# Nanobody mutations against a DUF3052 domain-containing protein

Target, a DUF3052 domain-containing protein from Actinomycetes: MSATAGQAQSERSLAERLGFKASQVVQEIGYDDDCDEELRRSIEAVIGGELVDEDYEDVVDVVVLWWRDEDGDLVDGLVEARTSLADGGHIWLLTPKVGREGHVEPSDIGESAPTAGLSQTSSMSAAQDWSGTRLVAPKVRR

Starting nanobody (the binder), numbered sequentially along the chain: QVQLVESGGGLVQAEGSLRLSCLVSGDIFSRAILGWYRQAPGKQREFVARIFAGGFSTYADSVRGRFTISKDNSKKTLYLQMGSLQPEDTAVYYCRLRRGGGYWGQGTQVTVSS

Predicted complex (target, then binder):
């Protein structure tokens, strides 16, 4: 009983710590069998719906981008993730943690995000094997 | 069990074109991340191109603008259209499906003569 309650609370805590909110439309890009299913279920529980896939053709509030070093140029991935993002929306860039296959160096994220027109606002452990980096488009001045 | 079979390699003159195919057995083709890699003699295997489930594609800088990755879900076939080929593109080309710890084909030889 206590173990079950603790697990359920932990799952909500994952998506809640990442700041997901009810009724958000969340697009998932880069899904594959190395992704964390507990995190995915936690996000769906908080937003009250399924993640939309890469074929979704409307505006989204958040993009969850699963990215491994071998997936290619990170700038290209970030530009793709921005395509359907609403004004005021953000990207959660999920990358394998240090020591895991496909690990993405924080310095590469720091170089790629500004090139894609994005700023990092936070970074945290998103799941057991995945780091999360929150990225937003900065306010444009004239 | 997943099997990948490459075809379409061969000998081509510089500035020529080739289209590689990779037939994938199994029901997971349309949902998988798929890619092309290559290995020249004496070098490490390197990334060439990748296509995500919805069709978004990425490329190595060395092939960007010359190569196009694509797929046909109904035929379970991954493609690599290679244009403006140069001798430096000579390699064994492999297709890869990531799921299940990663699957590789046996490779197809591409040789570009000057």
């Amino acid at each position: 009983m206590s173990a079950t309650a603790g697990q359920a609370q932990s799952e909500r805590s994952l998506a809640e710590r990442l700041g997901f909110k009810a009724s958000q439309v969340v697009q998932e890009i880069g899904y594959d069998d190395d992704c964390d299913e507990e995190l995915r279920r936690s996000i769906e529980a908080v937003i009250g719906g399924e993640l939309v896939d890469e074929d979704y053709e409307d505006v989204v509030d958040v993009v969850v981008l699963w990215w491994r070093d071998e997936d290619g140029d990170l700038v290209d991935g970030l530009v793709e993730a921005r395509t359907s993002l609403a004004d005021g929306g953000h990207i959660w860039l999920l990358t394998p943690k240090v020591g895991r296959e496909g690990h993405v160096e924080p310095s590469d994220i720091g170089e790629s995000a500004p090139t894609a027109g994005l700023s990092q606002t936070s970074s945290m452990s998103a799941a057991q094997d995945w780091s999360g980096t929150r990225l937003v488009a900065p306010k444009v001045r004239r | 069990q997943v099997q990948l079979v490459e075809s379409g390699g061969g000998l081509v003159q510089a500035e020529g074109s080739l289209r590689l195919s990779c037939l994938v057995s199994g029901d997971i083709f349309s949902r998988a991340i798929l890619g092309w890699y290559r290995q020249a003699p004496g070098k490490q295997r390197e990334f060439v191109a990748r296509i995500f489930a919805g069709g978004f594609s990425t490329y190595a800088d060395s092939v960007r603008g010359r190569f196009t990755i694509s797929k046909d879900n109904s035929k379970k076939t991954l493609y690599l259209q290679m244009g403006s080929l140069q001798p430096e593109d000579t390699a064994v080309y492999y297709c890869r499906l990531r799921r299940g710890g990663g699957y590789w084909g046996q490779g197809t030889q591409v040789t570009v003569s000057s």

Every structure and every change in binding described here is computed, not measured.

## Mutant 1

How would you describe the predicted impact of R98G on binding?

Result: Positive. In CDR3, the binder's R98 forms salt bridges with the target's D32, E70 and D71, but lies near the like charge of target R68. Glycine only grazes target D32 and D33. Meanwhile, binder I33 and R99 gain backbone hydrogen bonds to target D32 and D33 respectively, although R99 now approaches R68. A more flexible loop may settle well enough to outweigh the lost salt bridges. R98G enters the running best.

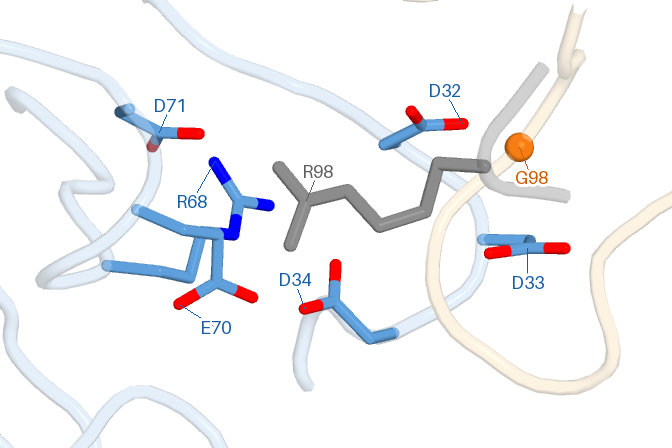
R98G near target D32, D33, R68, E70 and D71, with the old side chain gray, the new one orange and target residues blue. Each close-up shows one of several predicted models, with close polar atoms joined by dashes; the text follows the consensus of the predictions, so the two can differ.

## Mutant 2

If G98N were made, would predicted binding to the target suffer?

Result: Yes, severely. The binder's G98 hardly meets the target, yet asparagine leaves the complex without a reliable pose. Glycine's value may lie in the backbone shapes it allows. The running best keeps G98.

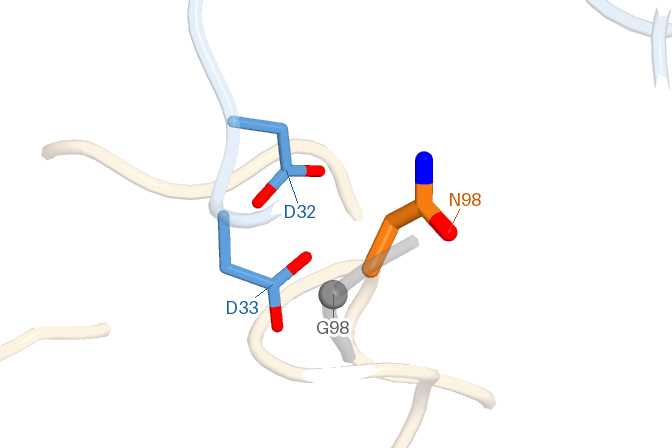
G98N laid onto the earlier design's pose, beside target D32 and D33.

## Mutant 3

If you tried F56M in the binder, what outcome for binding would you anticipate?

Result: A steep predicted decline. F56, in CDR2, rests against the target's W67 and its helical residues D76, G77 and E80. With methionine, no dependable placement emerges. A flexible chain probably cannot cover this surface as a flat ring does, so F56 stays.

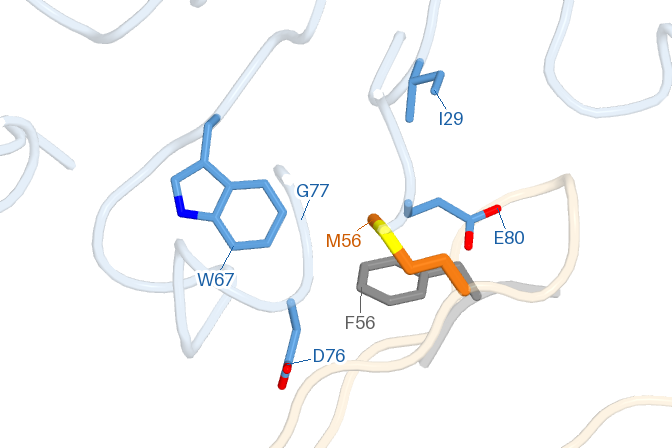
F56M with target W67, D76, G77 and E80.

## Mutant 4

Would F52Y be expected to disrupt binding to the target?

Result: Yes, predicted binding is weaker. The binder's F52, also in CDR2, nestles against target G30, W67 and D71. Tyrosine adds only a hydroxyl, but the pose becomes uncertain. The site may poorly accommodate the extra length or polarity. F52 is retained.

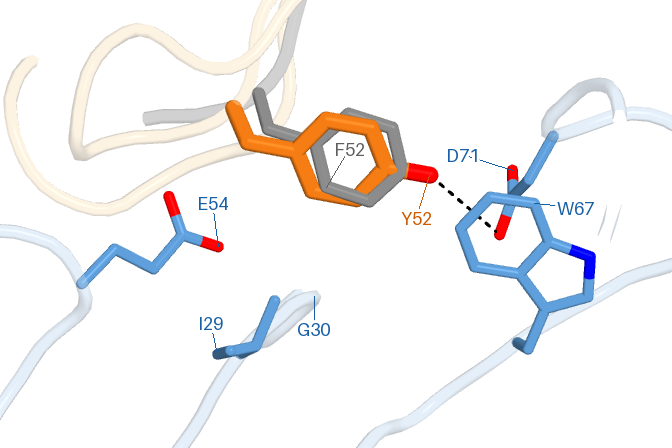
F52Y among target G30, E54, W67 and D71.

## Mutant 5

What does I33Y do to modelled binding?

Result: It weakens binding. In CDR1, the binder's I33 lies against target G30 and D32, and hydrogen bonds to D32 through its backbone. The tyrosine mutant has no trustworthy pose, perhaps because a large ring fits less well than a compact, branched side chain. The running best is unchanged.

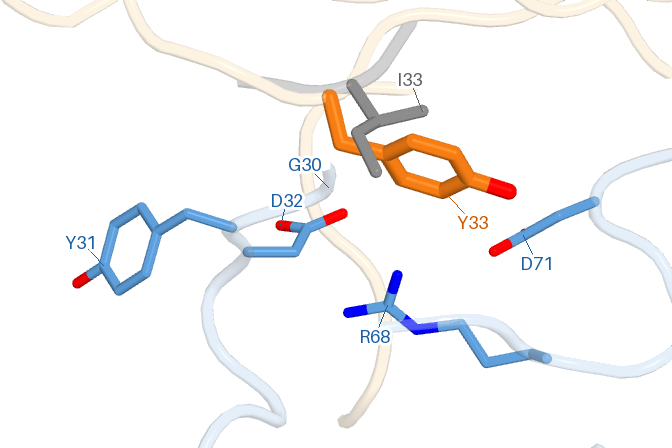
I33Y near target G30, Y31, D32 and D71.

## Mutant 6

How does G98A look for binding?

Result: Very poor; predicted binding deteriorates sharply. Replacing the glycine that skims target D32 and D33 adds just a methyl group, yet the binder can no longer be placed with confidence. This supports the idea that CDR3 benefits from glycine's backbone freedom. G98 remains.

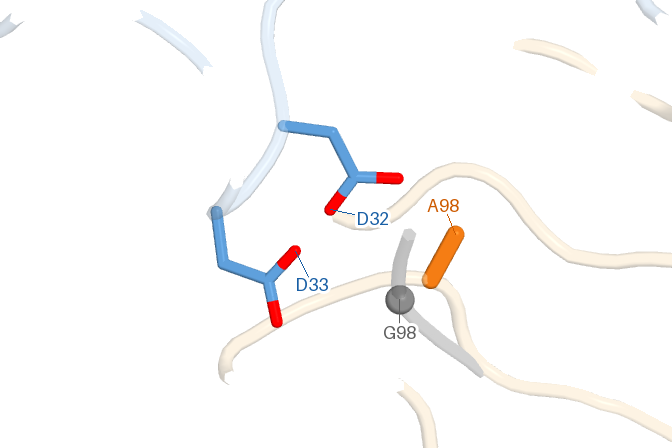
G98A laid onto the earlier design's pose, next to target D32 and D33.

## Mutant 7

How would you describe the predicted impact of G98K on binding?

Result: Strongly negative. Lysine brings positive charge back to the binder near target D32 and D33, but yields no convincing pose. The original arginine may have partly offset the lack of glycine through salt bridges that lysine does not reproduce. The running best again keeps G98.

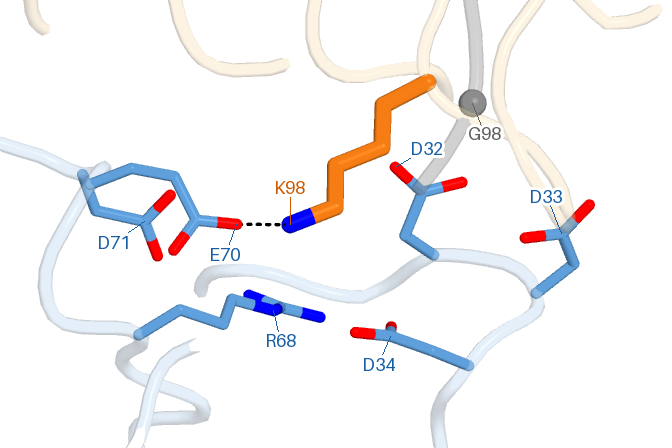
G98K with target D32, D33, R68, E70 and D71.

## Mutant 8

If G54S were made, would predicted binding to the target suffer?

Result: Yes, greatly. The binder's G54, in CDR2, makes a backbone hydrogen bond to the target's E54. Serine could in principle offer another, but its pose is unreliable. The loop may need a conformation or a close approach that suits glycine, and G54 is kept.

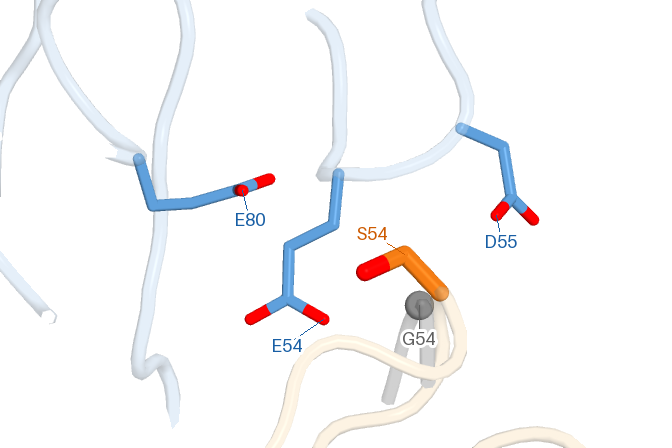
G54S near target E54, D55 and E80.

## Mutant 9

If you tried T58M in the binder, what outcome for binding would you anticipate?

Result: Essentially no predicted change. T58, in CDR2, touches target D71 and G72 and hydrogen bonds to the D71 backbone. Methionine gives up that bond and lies along target G72, D73 and D76. Elsewhere, binder R31 meets target Y31 and binder R99 gains a backbone hydrogen bond to target D32, while binder R50 stops packing against target E70. Gains and losses seem to cancel, and the running best keeps T58.

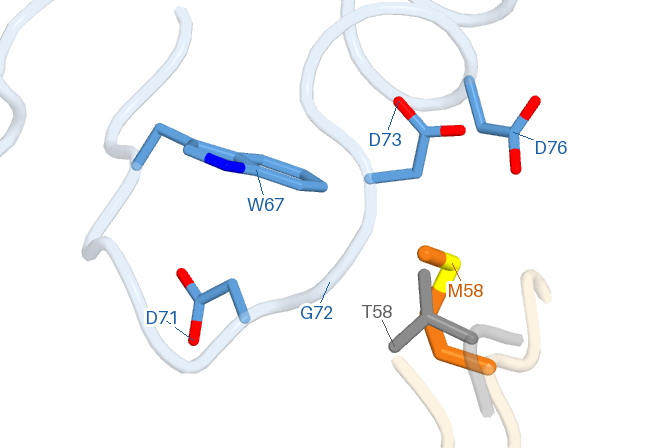
T58M with target D71, G72, D73 and D76.

## Mutant 10

Would R99Y be expected to disrupt binding to the target?

Result: No, it enhances predicted binding. In CDR3, the binder's R99 forms salt bridges with target E70 and D71 but sits close to the positive R68. Tyrosine preserves the packing against target D32, D34, R68 and E70, along with the backbone hydrogen bond to D33, and trades the salt bridges for a hydrogen bond to D71. A neutral, polar ring plausibly fills the same space without the repulsion. R99Y joins R98G in the running best.

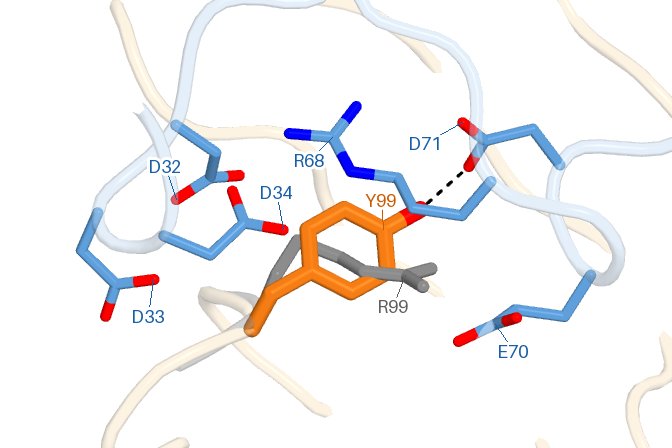
R99Y among target D32, D33, D34, R68, E70 and D71.

## Mutant 11

What does T58D do to modelled binding?

Result: It weakens binding drastically. The binder's T58 hydrogen bonds to the target's D71 backbone, and aspartate leaves no credible pose. Methionine did without that bond at no net cost, so the likelier problem is a negative charge next to an acidic target loop. T58 stays.

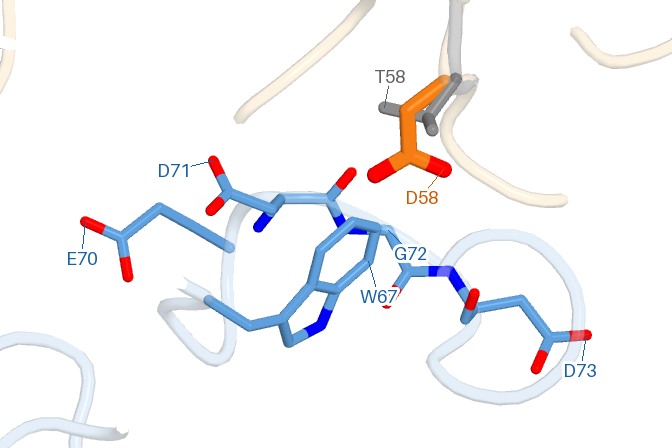
T58D laid onto the earlier design's pose, near target E70, D71, G72 and D73.

## Mutant 12

How does F52V look for binding?

Result: Very poor, with a large predicted loss. Valine is hydrophobic but probably too short to span target G30, W67 and D71 as the binder's F52 does, and the model finds no secure arrangement. The running best retains F52.

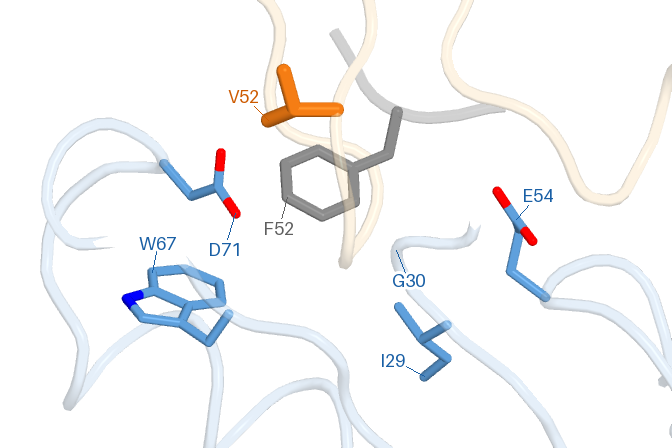
F52V with target G30, W67 and D71.

## Mutant 13

How would you describe the predicted impact of F52Y, now that the binder carries Y99?

Result: Strongly negative. This time tyrosine has a defined pose. It keeps phenylalanine's contacts with target G30, W67 and D71, reaches I29 and E54, and hydrogen bonds to D71. These added contacts do not explain the decline, though the cost of burying a hydroxyl might. Phenylalanine is preferred in both backgrounds and stays.

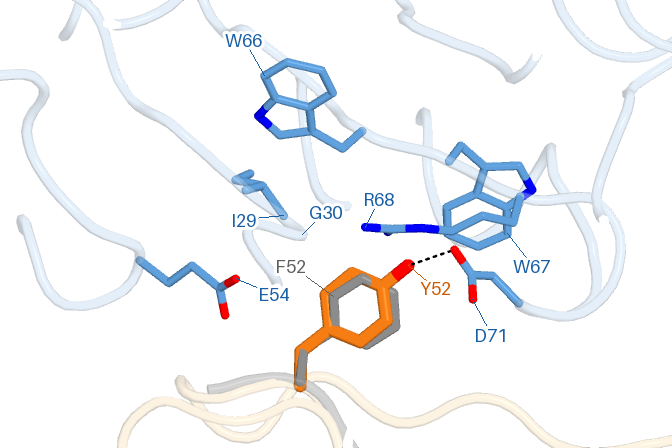
F52Y among target I29, G30, E54, W67 and D71.

## Mutant 14

If A32R were made, would predicted binding to the target suffer?

Result: No, it would improve substantially. The binder's A32, in CDR1, only brushes the target's D32. Arginine packs against that residue and forms salt bridges with target D32 and D33. Binder R96 also gains a salt bridge to target E70, and target D71 gains packing from binder Y99 while losing it from T58. The benefit probably comes from a long, positive side chain reaching acids that alanine leaves unpaired. A32R is added to the running best.

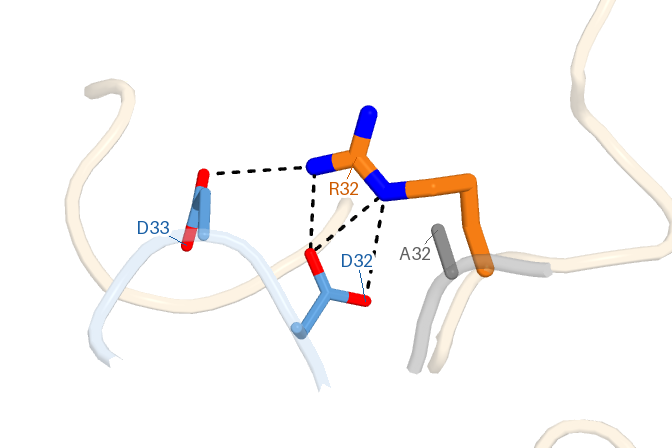
A32R beside target D32 and D33.

## Mutant 15

If you tried G100D in the binder, what outcome for binding would you anticipate?

Result: Essentially no predicted change. G100, in CDR3, makes a backbone hydrogen bond to target D33. Aspartate preserves it and adds packing against target D33 and D34, which may offset any repulsion. With no clear gain, the running best keeps G100.

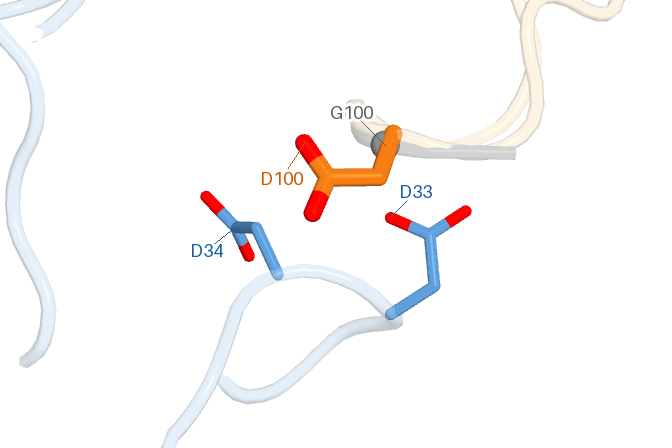
G100D next to target D33 and D34.

## Mutant 16

Would R50E be expected to disrupt binding to the target?

Result: Yes, predicted binding is badly disrupted. The binder's R50, in CDR2, forms salt bridges with target E70 and D71 and hydrogen bonds to the E70 backbone. Glutamate holds no lasting contact, and the pose shifts. Binder Y37 loses its hydrogen bond to target E70, while binder Y99 loses its backbone bond to target D33 and its packing on D71. Reversing the charge likely turns an anchor into a source of repulsion. R50 is kept.

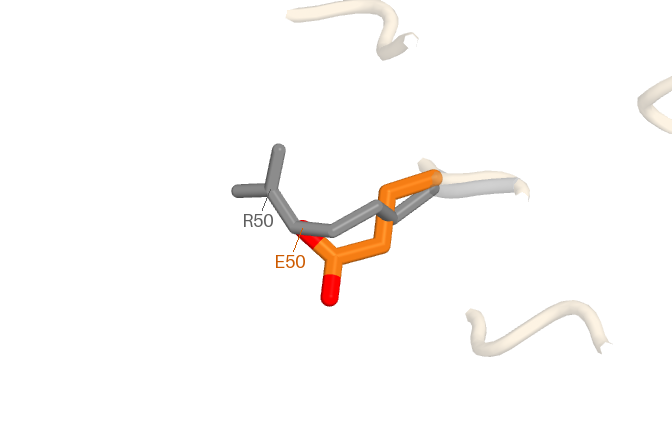
R50E with the old binder laid onto the new pose, where no target residue is close enough to be drawn.

## Mutant 17

What does I33F do to modelled binding?

Result: It weakens binding greatly. Phenylalanine keeps the backbone hydrogen bond to target D32 but loses isoleucine's packing against target G30 and D32. Target E70 also loses its hydrogen bonds with binder Y37 and R50 and its salt bridge with R50. Together with I33Y, this suggests that an aromatic ring is the wrong shape here. I33 remains.

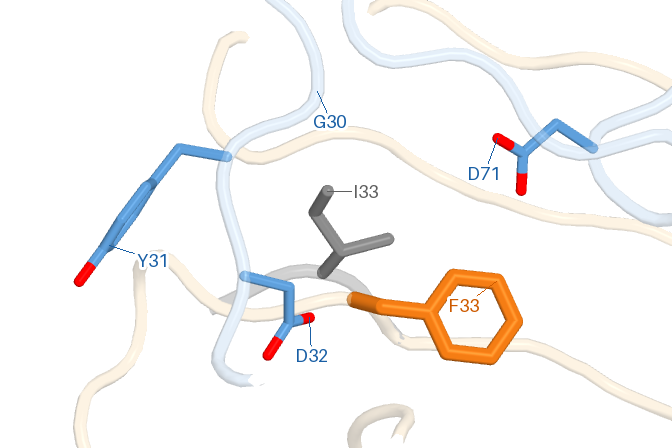
I33F near target G30, Y31, D32 and D71.

## What the predictions favor

The best design overall carries A32R, R98G and R99Y. It has a confidently modelled interface and is predicted to bind far better than the starting nanobody.

Final sequence: QVQLVESGGGLVQAEGSLRLSCLVSGDIFSRRILGWYRQAPGKQREFVARIFAGGFSTYADSVRGRFTISKDNSKKTLYLQMGSLQPEDTAVYYCRLGYGGGYWGQGTQVTVSS

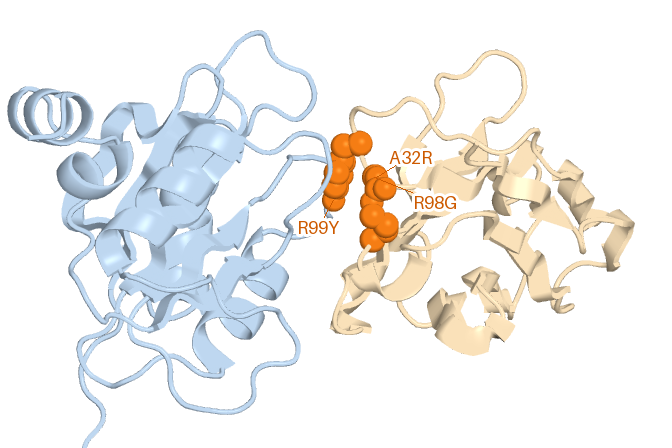
The final complex, with the target pale blue, the binder pale orange and the side chains that differ from the start as orange spheres.

Against this acidic surface, the predictions favor carefully placed positive charge. Binder R32 pairs with target D32 and D33, and binder R50 with target E70 and D71. Binder R64 and R96 add salt bridges to target D76 and E70 respectively, though neither is tested by mutation. Near the target's R68, the binder does better with glycine at 98 and tyrosine at 99 than with arginines.

Modelled packing favors phenylalanine at binder positions 52 and 56, both against target W67, and isoleucine at 33, against target G30 and D32. Glycine is preferred at binder position 54, whose backbone bonds to target E54. Binder positions 58 and 100 are more forgiving, accepting methionine and aspartate respectively without gain.

The predictions argue against acidic side chains at binder positions 50 and 58, aromatic rings at 33, tyrosine or valine at 52, methionine at 56, and replacing glycine at 54 or 98.